# Side-chain requirements of a minibinder against dihydrofolate reductase

A binder at this site must bury hydrophobic side chains while accommodating the charged and polar groups around them. The target, a bacterial dihydrofolate reductase from the Terrabacteria group, presents a helix and neighbouring loops in which methionine, isoleucine, valine, leucine and proline lie among several lysines.

Target sequence: MISLIWAQTKDGVIGKNNKLPWNIKEEMQHFINYTKGKTILMGRNTWDSLSVKPLPNRKNILITSRKLEKSYNDIELSNKLEDFLEKYKSIEEELVIIGGSQIYETALNYADRLIISVIKKDYQGDTFAPQFDKSLFKITKQMDFEEFEIYYYERY

Starting sequence of the 72-residue helical binder: NEEEKETAGLSFEQKLELVKRKKERLKVRRKETIEANGGDEKDELIVLLLKDTWEDYNAMERRIRRRHRAAQ

A model of the two together, with the target as the first chain:
């Protein structure tokens, strides 16, 4: 089971200078609630952007070919993203992909679910969500908040 | 479930010690994270995630104690 989770503007911005351009407590809480107790996978730029790493109460997988400057407990390092995608497409356990844009682009063809927050205010950025064929996915749940909306997509 | 896997085969006292160690690691991790982030205690990921994790450990301890009382 493979899920992609991200937050974007209406125009598809997901980052600026390797950070979120916004600070929305309820959206951050949604991310925390969705990923808690699950296996998460991220690229190096996303890992480097985290103010808390590894994220506690989660199995952290980091995709990078570069060595870490510091040793971390409870993380899995790999440079073979596709090995995880092939493994998790065939098992019931959920792999939650949390970024960044290149990881999303590669993983999109494997995704069973997309959990997408759409921020209501406009923000400028330099990093964008992947384009995906919406006809391949059904919206199964939508939630509306003051500053954002959440769309749950499932693959047909 | 991850809690069931982690506590499998442990005694009551061992389960409580496990939770105590998780709480102590979280205190150390909070301090180290704030220091690495330039002393910024207002970072929302730090605030929300570490608070949420602390509350989970308290709930875990309550479940352990409740199950122990029910078995006596």
């Amino acid at each position: 089971m493979i899920s992609l989770i991200w937050a974007q503007t209406k125009d598809g911005v997901i980052g600026k200078n390797n950070k979120l351009p916004w600070n929305i407590k309820e959206e951050m809480q949604h991310f925390i609630n969705y990923t808690k107790g699950k296996t998460i996978l991220m690229g190096r730029n996303t890992w480097d952007s985290l103010s808390v790493k590894p994220l506690p109460n989660r199995k952290n997988i980091l995709i990078t070919s570069r060595k870490l400057e510091k040793s971390y407990n409870d993380i899995e390092l790999s440079n073979k993203l596709e090995d995880f995608l092939e493994k998790y497409k065939s098992i019931e356990e959920e792999l939650v992909i949390i970024g960044g844009s290149q990881i999303y682009e590669t993983a999109l063809n494997y995704a069973d679910r997309l959990i997408i927050s759409v921020i209501k205010k406009d923000y400028q950025g330099d990093t964008f969500a992947p384009q995906f064929d919406k006809s391949l996915f059904k919206i199964t749940k939508q939630m509306d908040f003051e500053e954002f909306e959440i769309y749950y997509y499932e693959r047909y | 479930n991850e809690e069931e896997k982690e506590t499998a085969g442990l005694s009551f006292e061992q389960k409580l010690e496990l939770v105590k160690r998780k709480k102590e690691r979280l205190k150390v991790r909070r301090k180290e994270t704030i220091e690495a982030n330039g002393g910024d205690e207002k970072d929302e990921l730090i605030v929300l995630l570490l608070k949420d994790t602390w509350e989970d450990y308290n709930a875990m301890e309550r479940r352990i104690r409740r199950r122990h009382r029910a078995a006596q």

All structures and effects on binding described here are computed, not measured. Each design modifies the parent sequence, meaning the best-ranked sequence up to that point. Target residues are labelled as such, and all others belong to the binder.

## 1. Asp56→Pro

Asp56→Pro weakens predicted binding. The aspartate, in helix 3, forms a salt bridge with target Lys36, whereas the variant has no reliable placement. Proline removes the charge and probably also distorts the helix.

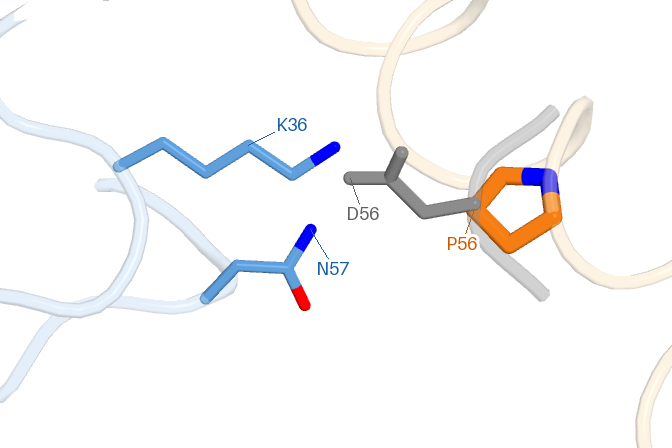
Asp56→Pro beside target Lys36 and Asn57, with the old side chain gray, the new one orange and target residues blue. Dashes in these pictures mark polar contacts in a single prediction; only those that persist from model to model count as bonds in the text.

## 2. Arg29→His

With Arg29→His in helix 2, the design is predicted to bind far more tightly and becomes the parent sequence. Both side chains hydrogen-bond to the backbone of target Pro54 and rest against target Pro56. Elsewhere, Leu26 now reaches target Pro56, and Asn37 hydrogen-bonds to the backbone of target Ser51, which Ile46 leaves. The shorter histidine may let helix 2 settle closer to the target loop.

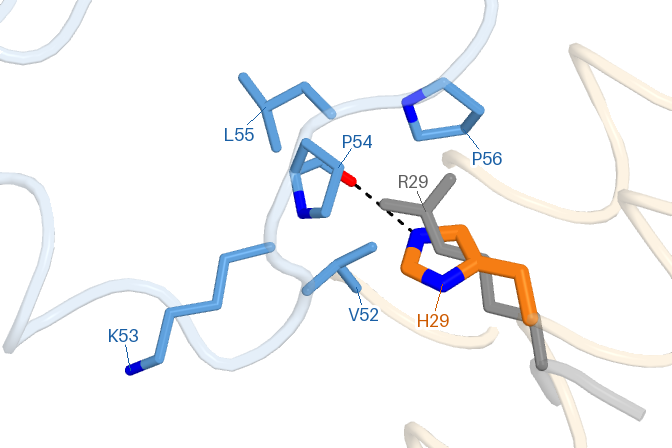
Arg29→His with the target segment from Val52 to Pro56.

## 3. Thr33→Met and Leu49→Tyr

Combining Thr33→Met with Leu49→Tyr gives a design that ranks far worse. In the parent sequence, both positions touch target Val52, and Leu49 also meets target Ile32, Leu55 and Pro56. No convincing complex emerges with the larger residues, which suggests crowding, although their effects cannot be separated.

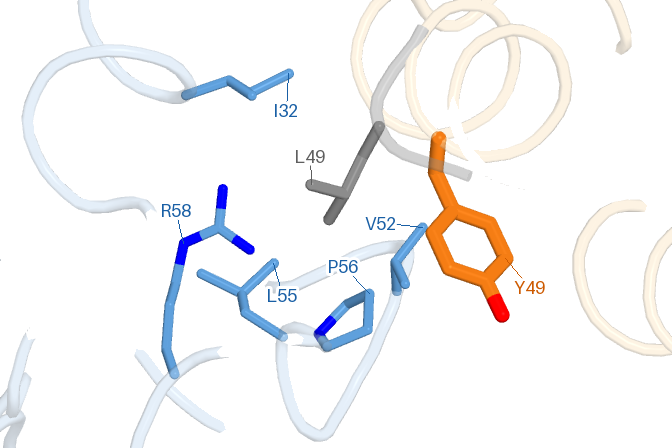
Leu49→Tyr among target Ile32, Val52, Leu55 and Pro56.

## 4. His29→Ser

Predicted binding is far weaker after His29→Ser, and the binder's position becomes uncertain. Serine can form hydrogen bonds, but is probably too short to reach the backbone of target Pro54 or cover target Pro56 as histidine does.

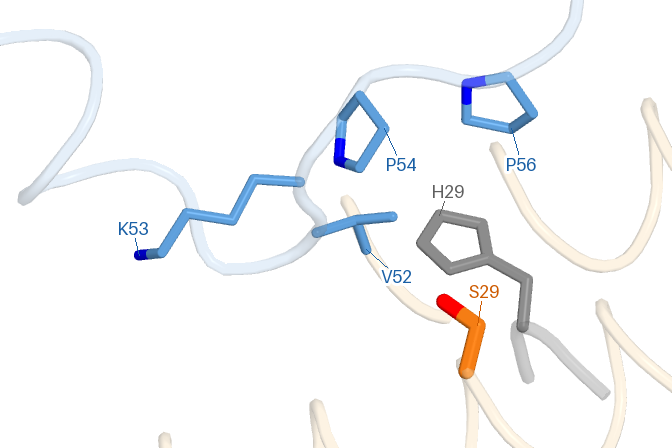
His29→Ser near target Pro54 and Pro56.

## 5. Glu44→Gln

The Glu44→Gln design ranks worse. This helix 3 position keeps its contact with target Lys25 but loses target Met28, while Leu26 and His29 disengage from the target loop. Since the two side chains are similar in size, the negative charge may help position the binder near the lysine.

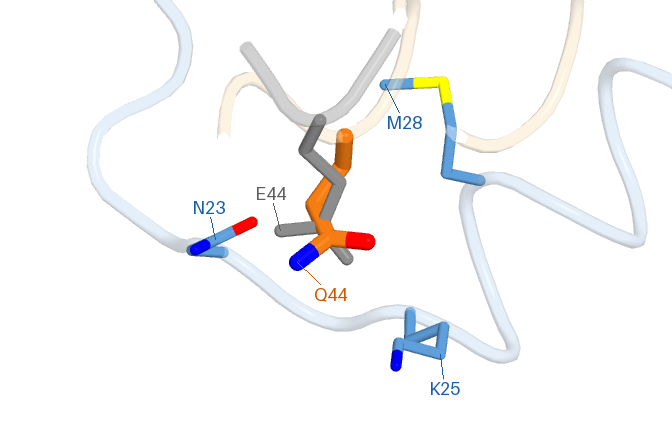
Glu44→Gln with target Asn23, Lys25 and Met28.

## 6. Leu49→Ser

Leu49→Ser makes predicted binding far weaker, leaving no well-defined complex. Leucine sits among target Ile32, Val52, Leu55 and Pro56, a hydrophobic patch that a small hydroxyl side chain would presumably fill poorly.

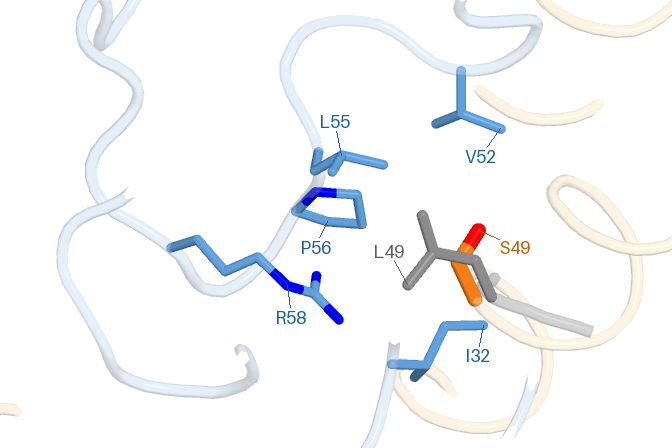
Leu49→Ser facing target Ile32, Val52, Leu55 and Pro56.

## 7. Leu50→Lys

With Leu50→Lys in helix 3, the design ranks far worse. Leucine only grazes target Val52 and Pro56, and lysine makes no lasting contact. Leu45 and Ile46 gain contacts, but Leu26 and His29 lose theirs. A charge beside this nonpolar surface may alter how the two helices sit.

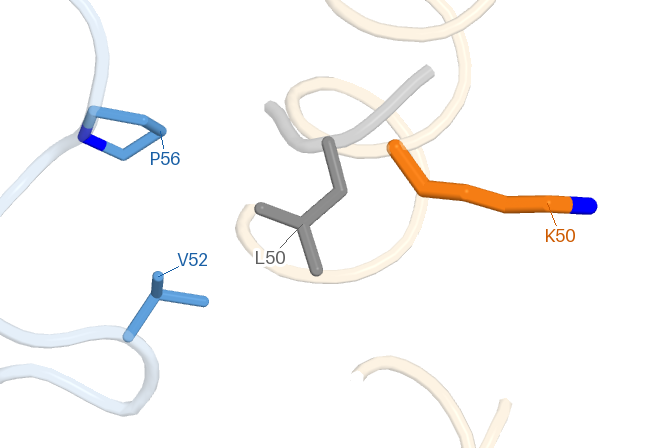
Leu50→Lys near target Val52 and Pro56.

## 8. Glu2→His and Leu49→Gln

The design carrying Glu2→His and Leu49→Gln is predicted to bind far more weakly and cannot be placed reliably. Glu2, in helix 1, merely brushes target Gly37. A polar amide in the hydrophobic patch around Leu49 is therefore the likelier cause, although neither substitution is tested alone.

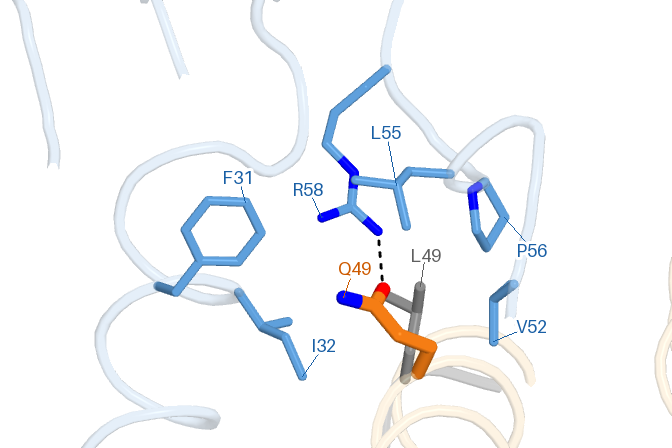
Leu49→Gln with target Phe31, Ile32, Val52, Leu55 and Pro56.

## 9. Leu49→Trp

Leu49→Trp ranks far worse, with no dependable binding arrangement. Hydrophobicity alone appears insufficient, as the indole is probably too large for the space between target Ile32 and the target loop.

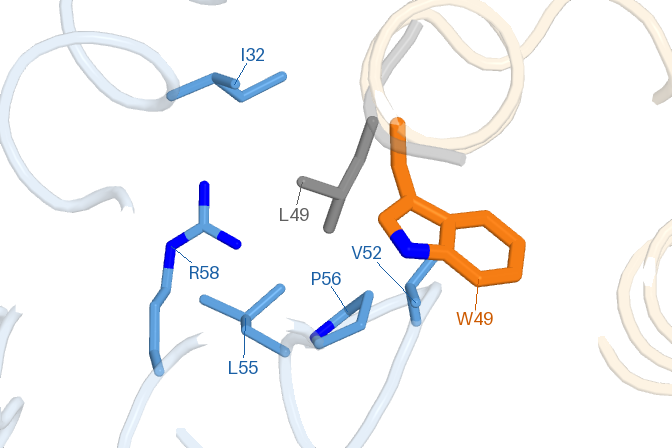
Leu49→Trp beside target Ile32, Val52, Leu55 and Pro56.

## 10. Asn37→Tyr

Asn37→Tyr in helix 2 greatly weakens predicted binding. Asparagine lies against target Ser51 and hydrogen-bonds to its backbone, whereas the tyrosine design finds no clear position. The long aromatic side chain probably cannot reproduce that close polar contact.

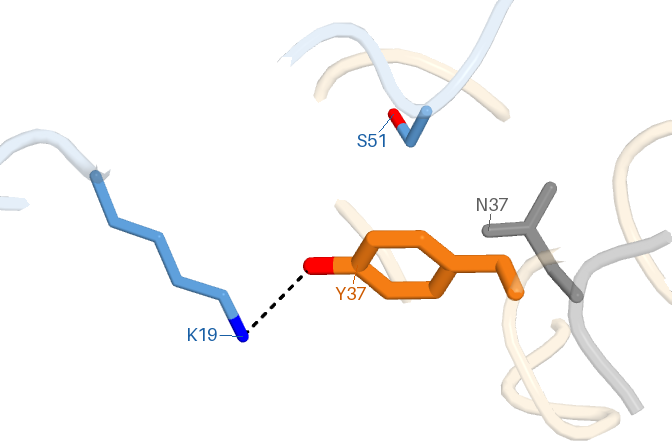
Asn37→Tyr with target Lys19 and Ser51.

## 11. Leu26→Met

After Leu26→Met, predicted binding is far weaker and the complex is poorly defined. The branched leucine of helix 2 may fit target Pro56 better than flexible methionine, but this contact hardly explains so large an effect.

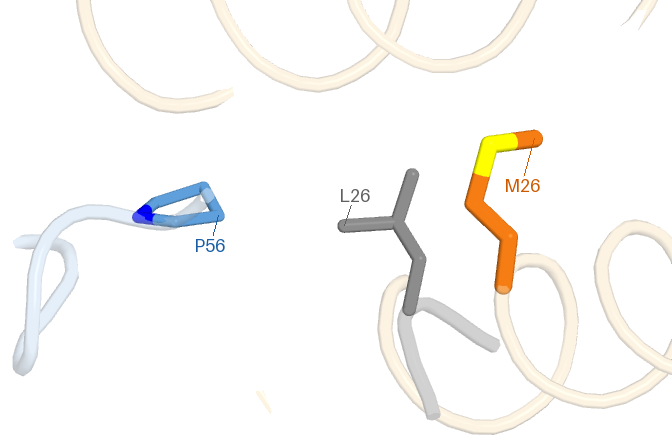
Leu26→Met beside target Pro56.

## 12. Glu44→Tyr

The Glu44→Tyr design ranks far worse. Tyrosine retains contact with target Lys25 and Met28 and adds target Asn23 and Ile24, while the backbone of Lys42 hydrogen-bonds to target Asn23. However, Leu26 and His29 release the target loop, as they do with glutamine here. The added packing apparently cannot offset losing the charge and these helix 2 contacts.

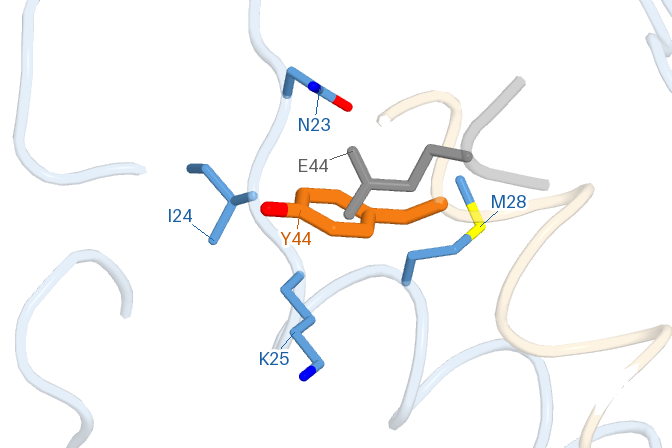
Glu44→Tyr with target Asn23, Ile24, Lys25 and Met28.

## 13. Thr53→Glu

With Thr53→Glu in helix 3, the design is predicted to bind more weakly. Threonine rests on target Pro56, while glutamate only skims it and target Asn57. Helix 3 gains packing elsewhere, but Leu26 and His29 detach. A carboxylate seems a poor partner for the proline ring.

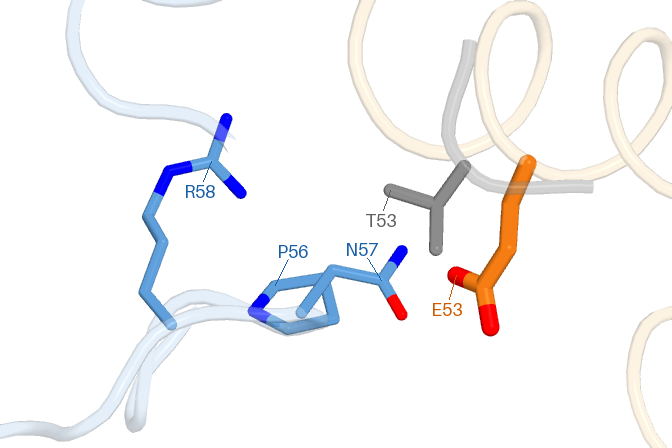
Thr53→Glu near target Pro56, Asn57 and Arg58.

## 14. Leu50→Phe

Leu50→Phe makes predicted binding far stronger and is carried into the parent sequence. Where leucine makes only glancing contact, phenylalanine packs against target Val52, plausibly filling spare space. His29 also gains packing against target Pro54. The improvement comes despite Asn37 losing its packing against target Ser51 and Glu2 approaching the like-charged target Glu93.

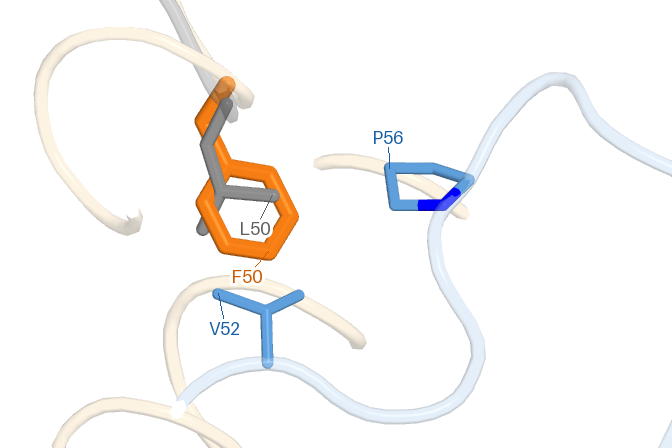
Leu50→Phe with target Val52 and Pro56.

## 15. Leu49→Pro

The Leu49→Pro design ranks far worse and yields no credible complex. Proline lacks a backbone amide hydrogen, so it probably disrupts helix 3 just where leucine meets the target's hydrophobic patch.

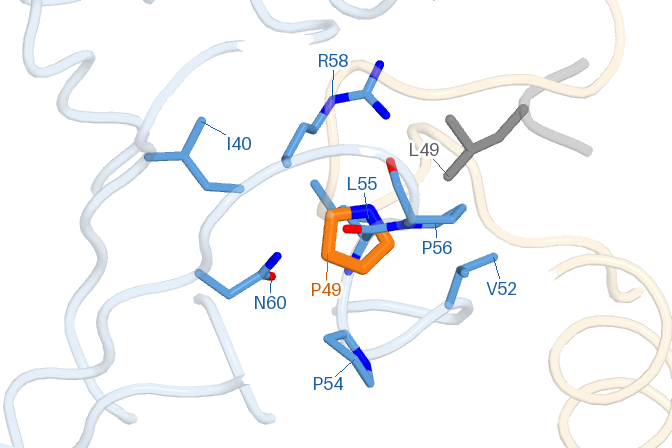
Leu49→Pro, laid onto the pose of the parent sequence, near target Val52, Pro54, Leu55 and Pro56.

## 16. Leu49→Tyr

On its own, Leu49→Tyr weakens predicted binding. Tyrosine keeps leucine's partners and reaches target Arg58, but Asp43 loses its hydrogen bond to target Ser51 and Glu44 leaves target Met28. The ring may displace the start of helix 3. The penalty is milder than in design 3, which differs at both positions 33 and 50.

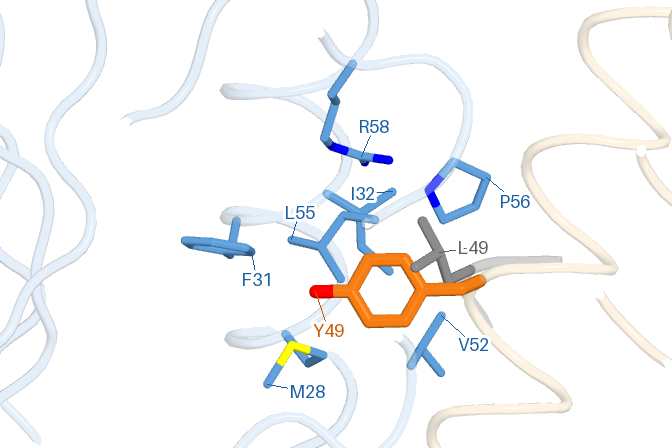
Leu49→Tyr among target Met28, Ile32, Val52, Leu55, Pro56 and Arg58.

## 17. Glu2→Gln and Leu49→Val

Together, Glu2→Gln and Leu49→Val strengthen predicted binding, and both enter the parent sequence. Glutamine removes the like-charge pairing with target Glu93 and lightly touches target Gly37 and Lys38. Valine keeps contact with target Ile32, Val52 and Pro56, leaving target Leu55 to Leu45. Phe50 now reaches target Pro56, and Asn37 again packs against target Ser51. Reduced repulsion, a closer fit or both could be responsible.

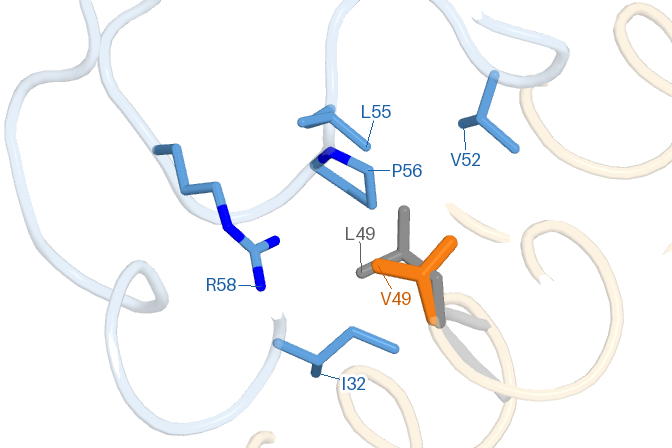
Leu49→Val with target Ile32, Val52, Leu55 and Pro56.

## 18. Val49→Leu and Thr53→Met

The design with Val49→Leu and Thr53→Met ranks worse. Both positions keep their partners, but Leu26 loses target Pro56 and His29 loses its hydrogen bond and packing with target Pro54. Extra bulk at either position may hold helix 2 away from the loop.

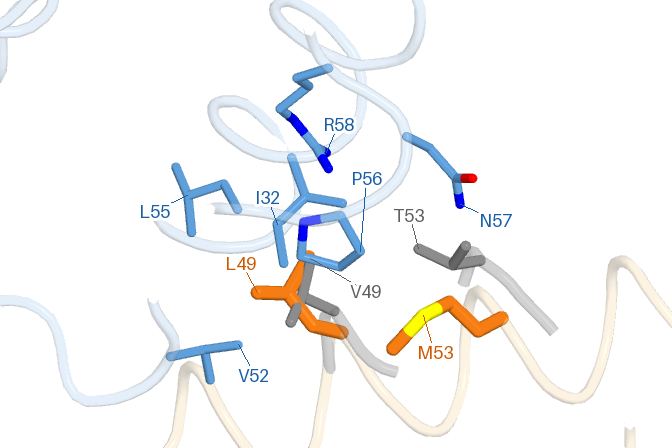
Val49→Leu and Thr53→Met near target Ile32, Val52, Pro56 and Asn57.

## 19. Asp56→Gln

Asp56→Gln leaves predicted binding about the same and is not retained. Glutamine still lies against target Lys36 without the salt bridge, and Asp52 loses its hydrogen bond to target Gln29. The charge at position 56 thus seems dispensable, which points to helix distortion as the cost of proline in design 1.

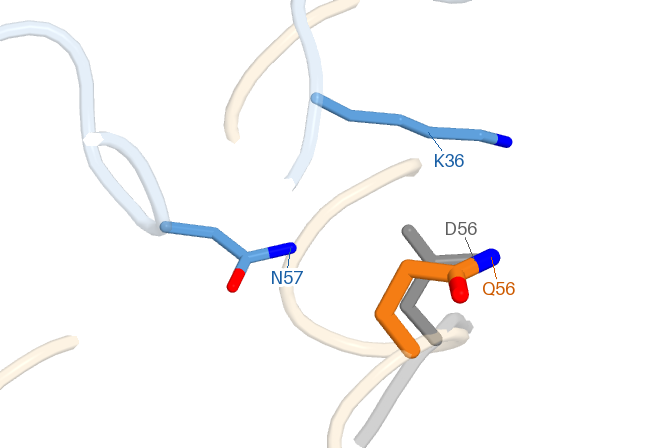
Asp56→Gln beside target Lys36 and Asn57.

## The best-ranked design and what the predictions favor

Design 17 is the best overall and ranks far better than the start, with a confidently predicted interface. It carries Glu2→Gln, Arg29→His, Leu49→Val and Leu50→Phe.

Final sequence: NQEEKETAGLSFEQKLELVKRKKERLKVHRKETIEANGGDEKDELIVLVFKDTWEDYNAMERRIRRRHRAAQ

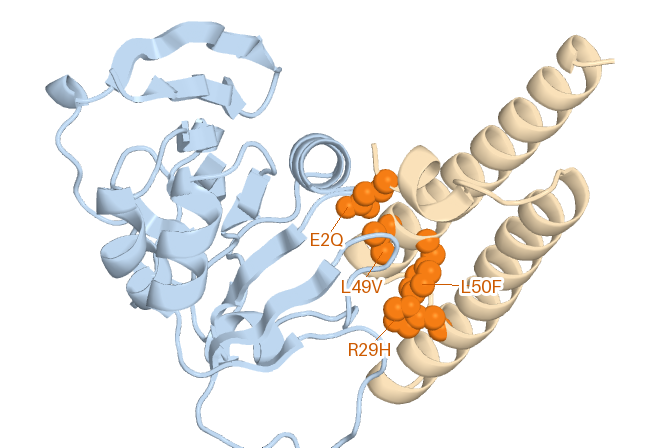
The final complex, with the target pale blue, the binder pale orange and side chains that differ from the start as orange spheres.

The predictions favor a hydrophobic face on helix 3, where Leu45, Ile46, Leu48, Val49 and Phe50 together cover target Met28, Ile32, Val52, Leu55 and Pro56. Position 49 suits a compact aliphatic residue, valine or leucine, and designs with aromatic, polar or proline residues there all rank worse. Position 50, by contrast, benefits from phenylalanine and tolerates lysine poorly, while position 53 does best with the small threonine.

On helix 2, the preferred residues are leucine at 26, histidine at 29 and asparagine at 37, the latter two hydrogen-bonding to the backbone of the target loop. At the rim, glutamate is favored at 44 near target Lys25, and Asp52 pairs with target Lys36, while position 56 accepts a neutral amide but fares worse with proline. Above all, the predictions favor keeping both helices on the target, since designs that gain contacts on helix 3 while releasing Leu26 and His29 consistently rank worse.